# Editing a minibinder against a bacterial MIP18 family-like protein

A cysteine, flanked by a leucine and a proline, sits in a loop of the target, a bacterial MIP18 family-like domain-containing protein. Neighboring loops and helices complete a largely hydrophobic site, which an 88-residue helical minibinder is designed to cover. All structures and changes in binding described here come from computation, and none was measured in a laboratory.

Target sequence: MEASVISLFRCAMNELENAILEKLRTVIDPETNLDVIRMRLVDHLSVNAEGQVNYLFRPSSFLCPIAIPLALAIKKAVSEVNGVTSQKITVDSFIMAKELENLLNEESSHENSRNSRTESRP

Starting binder sequence: QRRSRSFERAARAFIRLLYDNEDNEAARRLFERWAEEAFGPEAGRRVRRFFREADRGRDSKSEEDRERFFRGFFSDFREAFRSYFFFQ

Folding the sequences together gives this model.
């Protein structure tokens, strides 16, 4: 019984995973004019039972000038897929990898939370 | 040349990607740091100056003005960018 339920969840996650990949084929790298999946900029994509998507963003070069806005476009595209509840993004092979990773994984914070974040009230 | 048209296309798409995303402010600050880290303090200052001018004018900067800025920015650093980013 538990194995049946687990198998059913895996099928649903595979279908959601495919939907995410299809959505990402609409995200175009402006330098190559190829989609980000063909460019292999998104790797290790998976989704868990709660709809959390995990993936690695690896820009095409260490100093890629469009990595930041392209990663945000990828995140936005993934968020638009029905069934996605959250994203956990890893960034690799980029000069600002840690900072970009932090940006991609935080909620929007520049206006609302700027005062609370920067001042550490509690 | 062929690279010139590719560079112009990339600059236009970059501006669209940057300004259409929800985290525009944070992304702009990170791009400023990227420019400084990748190409030194002058590159960082040019990016910061552009964004400060856009903020000061708020809705006065057009998409054409922003595109023109980034086209000029990338043109000034074309050789360095060509090795790593836009022109292979």
């Amino acid at each position: 019984m538990e194995a049946s339920v687990i198998s059913l969840f895996r099928c649903a996650m595979n279908e959601l995973e495919n939907a995410i990949l299809e959505k990402l084929r609409t995200v175009i790298d402006p330098e190559t004019n190829l989609d980000v999946i063909r460019m292999r900029l998104v790797d290790h994509l998976s989704v868990n039972a709660e709809g959390q998507v995990n993936y690695l963003f690896r820009p095409s070069s260490f100093l890629c000038p469009i990595a930041i806005p392209l990663a945000l476009a990828i995140k936005k595209a993934v968020s638009e897929v029905n069934g996605v509840t959250s994203q956990k993004i890893t960034v690799d092979s980029f000069i600002m990898a840690k900072e970009l990773e932090n940006l991609l994984n935080e909620e929007s914070s520049h206006e609302n939370s700027r005062n609370s974040r920067t001042e550490s009230r509690p | 040349q062929r690279r010139s048209r590719s560079f112009e296309r990339a600059a236009r798409a970059f501006i669209r990607l940057l300004y259409d995303n929800e985290d525009n402010e944070a992304a702009r600050r990170l791009f400023e740091r990227w420019a400084e880290e990748a190409f030194g303090p002058e590159a960082g200052r040019r990016v910061r100056r552009f964004f400060r001018e856009a903020d000061r004018g708020r809705d006065s900067k057009s998409e054409e003005d922003r595109e023109r800025f980034f086209r000029g920015f990338f043109s000034d650093f074309r050789e360095a960018f060509r090795s790593y980013f836009f022109f292979q």

Each trial edits the running best, initially the starting binder, and is compared with it.

## Leu18 to Met

What happens when Leu18, in the binder's first helix, becomes Met? The edit is predicted to diminish binding and is dropped. Leucine only grazes the target's Pro69, while the more flexible methionine packs against it, so the contacts do not explain the loss.

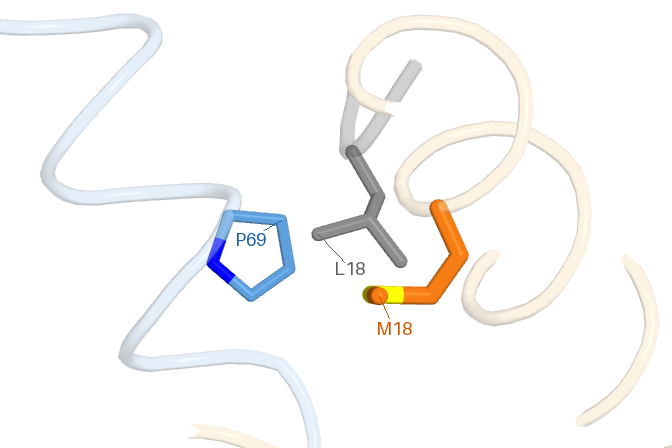
Leu18 to Met beside the target's Pro69, with the old side chain gray, the new one orange and target residues blue. Here and below, any dashes link polar atoms that lie close in one sampled model; some don't hold up in repeat predictions, and the text doesn't count them.

## Leu17 to Gln and Phe85 to Tyr

How does the binder fare with Leu17 to Gln in helix 1 and Phe85 to Tyr in helix 4? The pair is predicted to stabilize the complex, and both edits are carried forward.

Gln17 gives up leucine's packing on the target's Pro30, Pro69 and Leu70, while Tyr85 rests on the target's Leu63 as phenylalanine did. The pose shifts, letting the binder's Ser6 hydrogen-bond to the Pro30 backbone and its Phe7 reach the target's Cys64 and Ile66. The new seating may explain the gain, but neither edit can be credited alone.

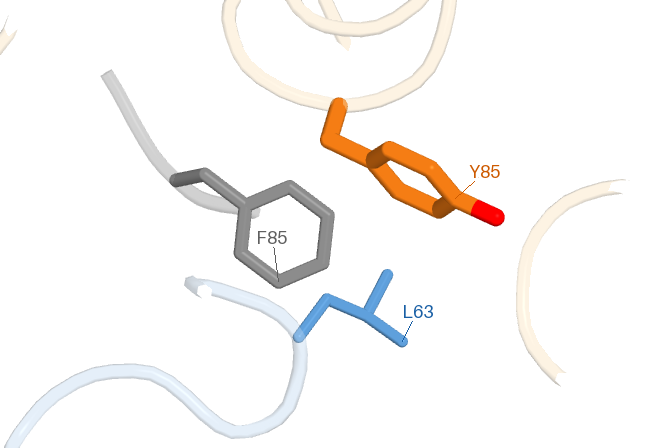
Phe85 to Tyr near the target's Leu63, with the old binder overlaid on the new pose.

## Glu37 to Arg

What does reversing a charge in helix 2, Glu37 to Arg, do? This binder is predicted to bind more tightly and becomes the running best. Arginine retains glutamate's packing on the target's Ile95 and Met96, adding a hydrogen bond to the Ile95 backbone and a salt bridge with the target's Glu99. A positive charge plausibly suits this acidic neighbor better.

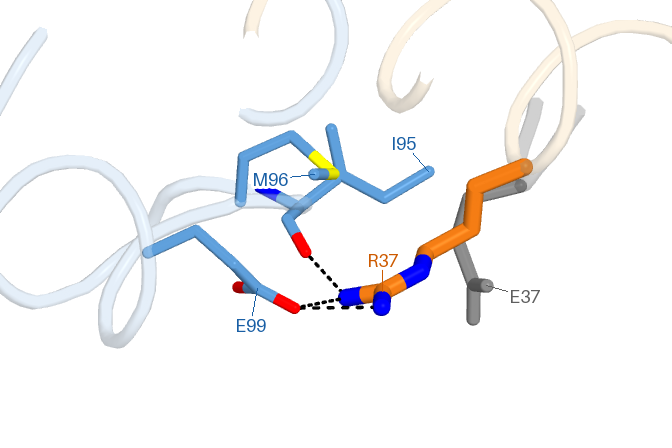
Glu37 to Arg with the target's Ile95, Met96 and Glu99.

## Phe77 to Tyr

How does Phe77 to Tyr, in helix 4, turn out? It is computed to be unfavorable, so phenylalanine stays. The old ring packs on the target's Pro65, but tyrosine hardly reaches it, and the binder's Phe31 also leaves Pro65 as the pose shifts. The added hydroxyl may fit poorly in this nonpolar spot.

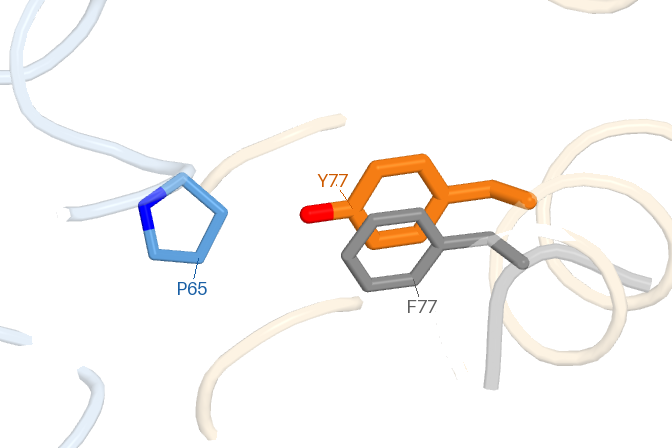
Phe77 to Tyr near the target's Pro65, with the old binder overlaid on the new pose.

## Ala13 to Phe and Trp34 to Tyr

What follows from Ala13 to Phe in helix 1 together with Trp34 to Tyr in helix 2? They are predicted to boost binding, and both are kept.

Ala13 has no stable contact in the running best, whereas Phe13 spans the target's Pro30, Ile66, Pro69 and Leu70. Tyr34 retains tryptophan's hydrogen bond to the target's Leu63 backbone, adds one to the Cys64 backbone, and extends its packing from Pro65 and Met96 to Leu63, Ile68, Phe94 and Ile95. The binder's Arg9 also gains a hydrogen bond to the Pro30 backbone. Both rings appear to fill hydrophobic surface, though their shares cannot be separated.

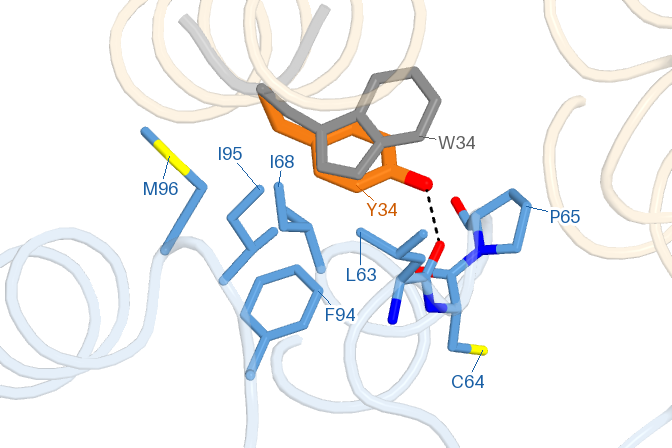
Trp34 to Tyr among the target's Leu63, Cys64, Pro65, Ile68, Phe94, Ile95 and Met96.

## Ser6 to Arg and Tyr34 to Phe

What about Ser6 to Arg in helix 1, combined with Tyr34 to Phe? Predicted binding is essentially unchanged, and the running best stands. Arg6 forms a salt bridge with the target's Glu31, which serine only brushes. Phe34 keeps most of tyrosine's packing but loses both backbone hydrogen bonds and the target's Ile68. The effects may cancel, or both may be small.

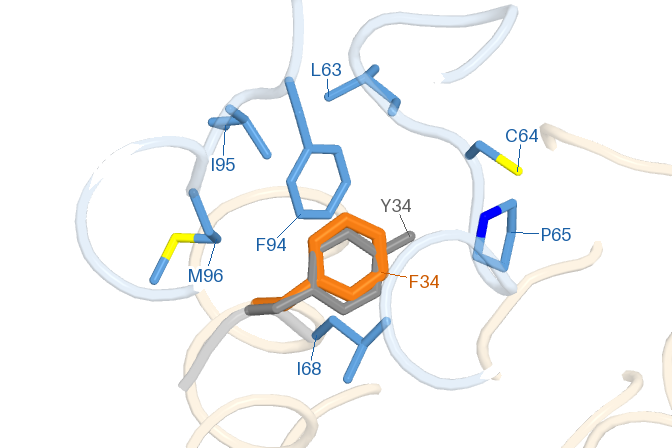
Tyr34 to Phe beside the target's Leu63, Cys64, Pro65 and Ile68.

## Arg9 to Phe and Tyr85 to Phe

What do Arg9 to Phe in helix 1 and Tyr85 to Phe do together? They are predicted to destabilize the complex greatly and are discarded. Phe9 packs on the target's Ile28 and Pro30 but cannot replace arginine's backbone hydrogen bond. Tyr85, which by now hydrogen-bonds to the target's Glu31 and packs on it and Pro65, gives way to a ring with no lasting contact. Either lost donor could contribute.

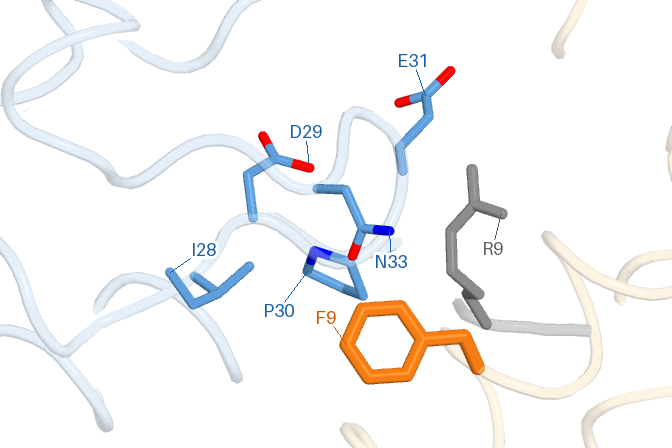
Arg9 to Phe near the target's Ile28, Pro30, Glu31 and Asn33.

## Asp23 to Leu

What is the effect of Asp23 to Leu, in the loop after helix 1? The edit is computed to be favorable and joins the running best. Aspartate has no regular partner, and leucine only skims the target's Pro69 and Leu72. The binder's Glu22 gains contact with the target's Lys76, while its Arg37 leaves Met96. Removing a charge beside hydrophobic surface may help, but such light contacts leave the reason uncertain.

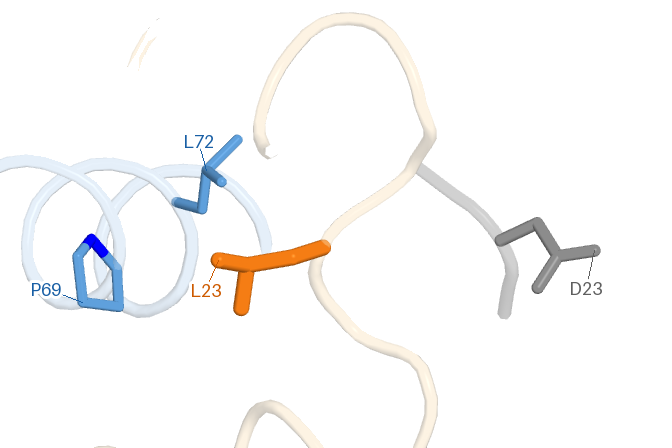
Asp23 to Leu near the target's Pro69 and Leu72, with the old binder overlaid on the new pose.

## Tyr84 to Arg

How does the complex respond to Tyr84 to Arg, in helix 4? Binding is predicted to diminish sharply, so the edit is dropped. Tyr84 hydrogen-bonds to the target's Glu31 and Ser61 and packs on Ser61, Leu63, Cys64 and Pro65. Arginine merely brushes Ser60 and Ser61, and the pose shifts. A flexible, charged chain seems a poor substitute for that ring.

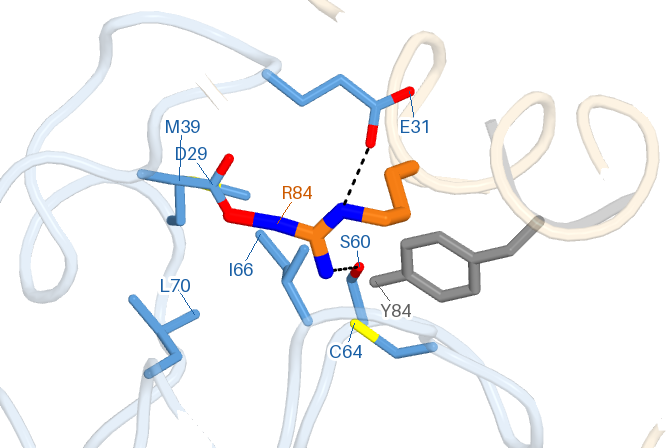
Tyr84 to Arg near the target's Glu31, Ser60 and Cys64, with the old binder overlaid on the new pose.

## Tyr85 to Arg

And Tyr85 to Arg, one position along? This binder is predicted to bind much more weakly and is set aside. Although arginine could in principle pair with the target's Glu31, it finds no stable contact, losing tyrosine's hydrogen bond and its packing on Glu31 and Pro65. Fit appears to matter more here than opposite charge.

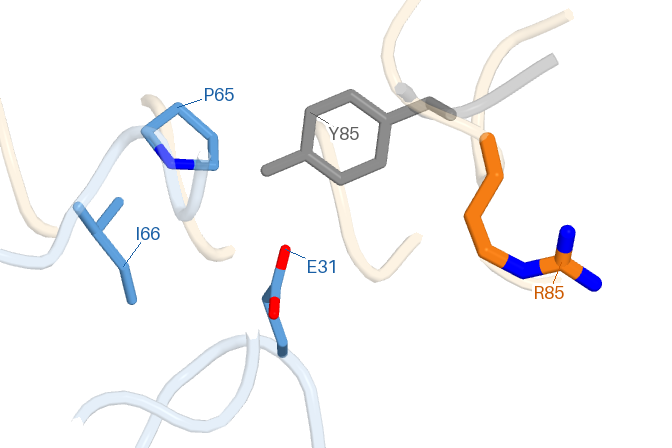
Tyr85 to Arg with the target's Glu31, Pro65 and Ile66.

## Ser6 to Arg and Asn24 to Ala

What comes of pairing Ser6 to Arg with the loop edit Asn24 to Ala? The combination is predicted to destabilize the complex and is not kept. Arg6 packs on the target's Glu31, as serine now does, without a salt bridge. Ala24 loses asparagine's hydrogen bond to the target's Glu107, and the binder's Glu22 leaves Lys76 as the pose shifts. The loop may have lost a tether, though neither edit is isolated.

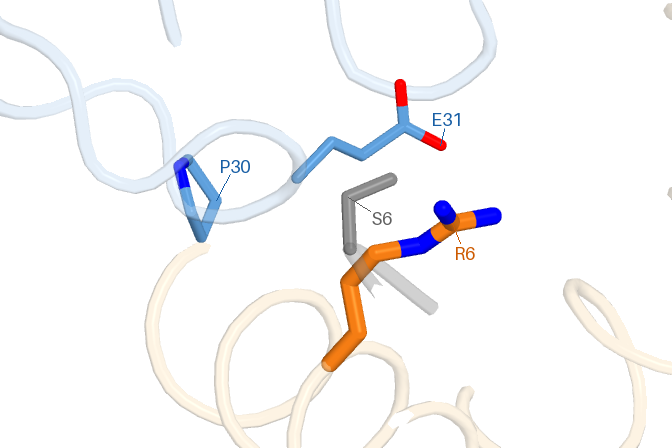
Ser6 to Arg beside the target's Pro30 and Glu31.

## Tyr84 to Met

What does Tyr84 to Met do? It is computed to be highly unfavorable, and tyrosine remains. Methionine holds none of the ring's contacts with the target's Glu31, Ser61 or Leu63 through Pro65, and the binder's Tyr34 loses its bond to the Cys64 backbone. Hydrophobicity alone seems insufficient here.

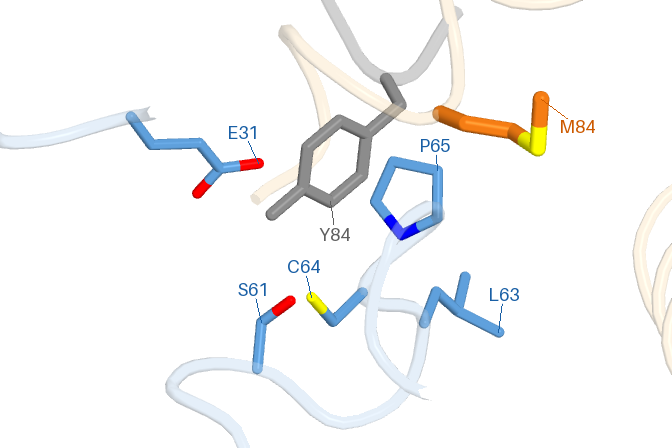
Tyr84 to Met with the target's Glu31, Ser61, Leu63, Cys64 and Pro65.

## Arg9 to Tyr and Tyr84 to His

How do Arg9 to Tyr and Tyr84 to His fare together? Much weaker binding is predicted, and neither is retained. Arg9 hydrogen-bonds to the backbone of the target's Pro30 and Glu31 and packs on Pro30 and Asn33, whereas Tyr9 only grazes Pro30. His84 keeps just the target's Leu63, perhaps because it is too short to reach tyrosine's polar partners. Either loss could be responsible.

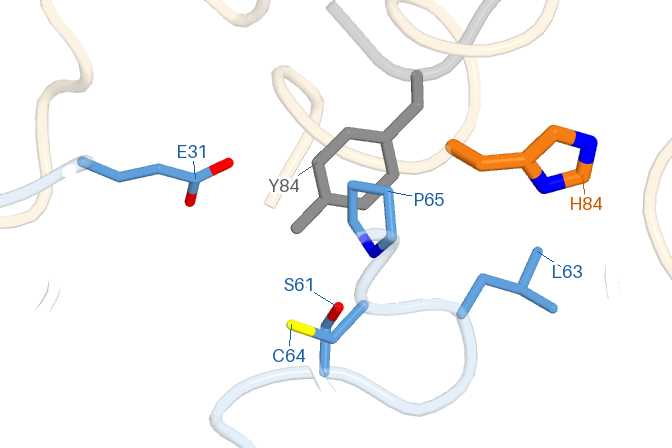
Tyr84 to His with the target's Glu31, Ser61, Leu63, Cys64 and Pro65.

## Arg9 to Tyr and Phe81 to Val

What if Arg9 to Tyr comes with Phe81 to Val, in helix 4? The pair is predicted to diminish binding greatly and is dropped. Tyr9 packs on the target's Pro30 but lacks arginine's hydrogen bonds, and the smaller Val81 loses phenylalanine's contact with the target's Pro65. Both may contribute.

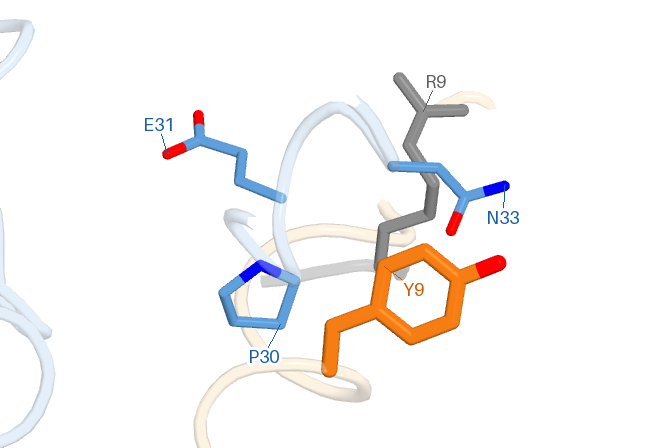
Arg9 to Tyr near the target's Pro30, Glu31 and Asn33.

## Phe81 to Arg

What happens with Phe81 to Arg alone? It is predicted to destabilize the complex severely, so Phe81 stays. Arginine makes only glancing contact with the target's Leu63 and Pro65. Together with the valine trial, this suggests that the position needs a large nonpolar face against the proline.

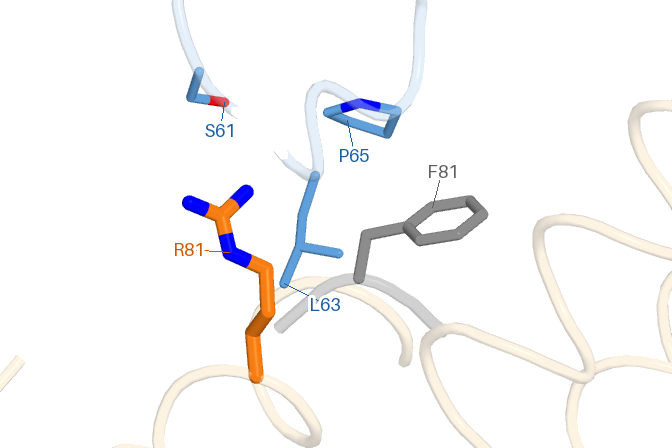
Phe81 to Arg near the target's Ser61, Leu63 and Pro65, with the old binder overlaid on the new pose.

## Leu23 to Met

What does Leu23 to Met do in the binder's loop? Computed binding stays about level, and leucine is retained. Both side chains lightly touch the target's Pro69 and Leu72, with methionine also brushing Ile68. This peripheral position seems to accept either nonpolar shape.

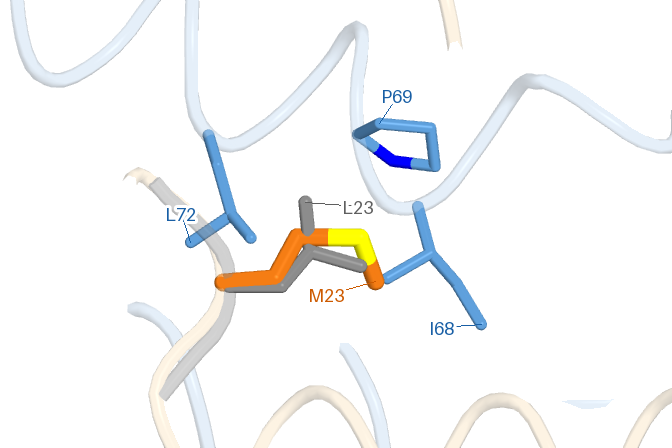
Leu23 to Met beside the target's Ile68, Pro69 and Leu72.

## Asn24 to Ala and Tyr85 to Phe

How do Asn24 to Ala and Tyr85 to Phe work in combination? They are computed to be unfavorable and are not carried forward. Ala24 trades the hydrogen bond to the target's Glu107 for a faint touch on Leu72. Phe85 still packs on the target's Glu31 and Pro65, but has no hydroxyl to bond with Glu31. Either missing bond could account for the result.

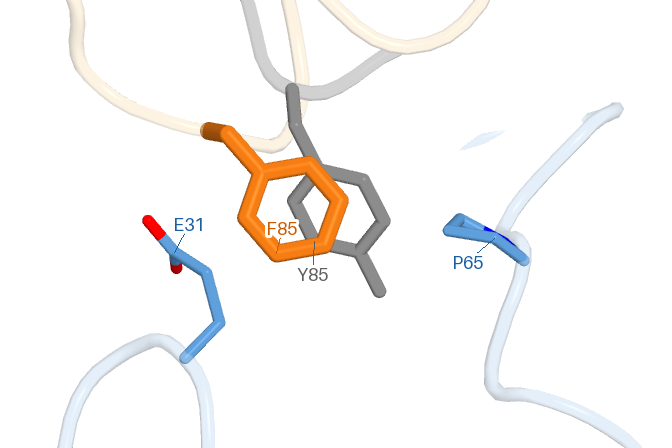
Tyr85 to Phe near the target's Glu31 and Pro65, with the old binder overlaid on the new pose.

## Tyr84 to Thr

What is the outcome of Tyr84 to Thr? The binder is predicted to bind far more weakly, and the edit is discarded. Threonine makes no lasting target contact, and the binder's Tyr85 slips off the target's Pro65. A hydroxyl apparently needs the ring's reach to serve here.

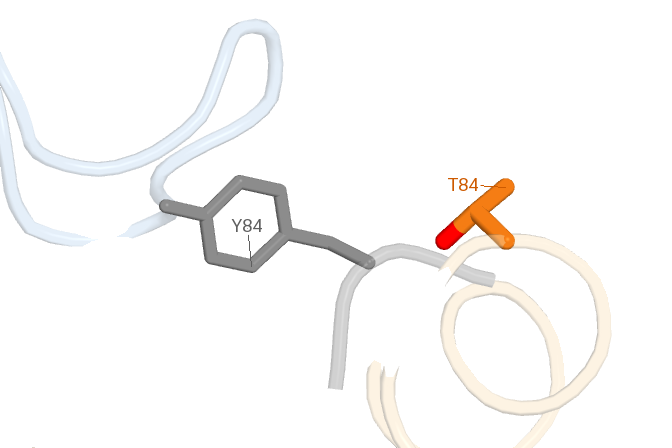
Tyr84 to Thr, with the old binder overlaid on the new pose and no target residue near enough to draw.

## The overall best design

The best design carries Ala13 to Phe, Leu17 to Gln, Asp23 to Leu, Trp34 to Tyr, Glu37 to Arg and Phe85 to Tyr. It is predicted to bind far more tightly than the starting binder, with a confidently modelled interface.

Final binder sequence: QRRSRSFERAARFFIRQLYDNELNEAARRLFERYAERAFGPEAGRRVRRFFREADRGRDSKSEEDRERFFRGFFSDFREAFRSYYFFQ

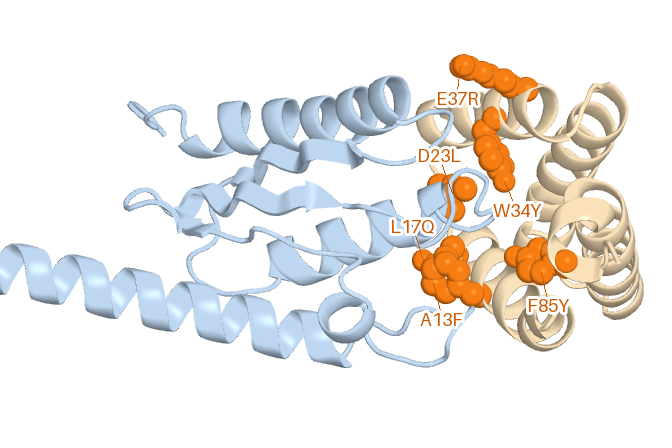
The final complex, with the target pale blue, the binder pale orange and side chains that differ from the start as orange spheres.

## What this target wants from a binder

The predictions favor aromatic rings around the target's cysteine loop. The clearest case is the binder's Tyr84, which combines packing with hydrogen bonds to the target's Glu31 and Ser61. Tyr85 also bonds to Glu31, and Phe81 covers Pro65. The binder's Phe13 and Tyr34, introduced together, cover the adjoining hydrophobic surface, alongside its Leu30 and Phe31 on the target's Ile68.

At the rim, the predictions favor Arg9 against the target's Pro30 and Glu31 backbone and Asn24 against Glu107, though both were only edited in pairs. Binder position 23 prefers a nonpolar residue to aspartate. Position 37 prefers arginine to glutamate, although its salt bridge is absent from the final model.

The predictions disfavor arginine at binder positions 81, 84 and 85, smaller or nonaromatic replacements for Tyr84, tyrosine at 77 and methionine at 18. Rings at position 9 fare badly in every pairing tried.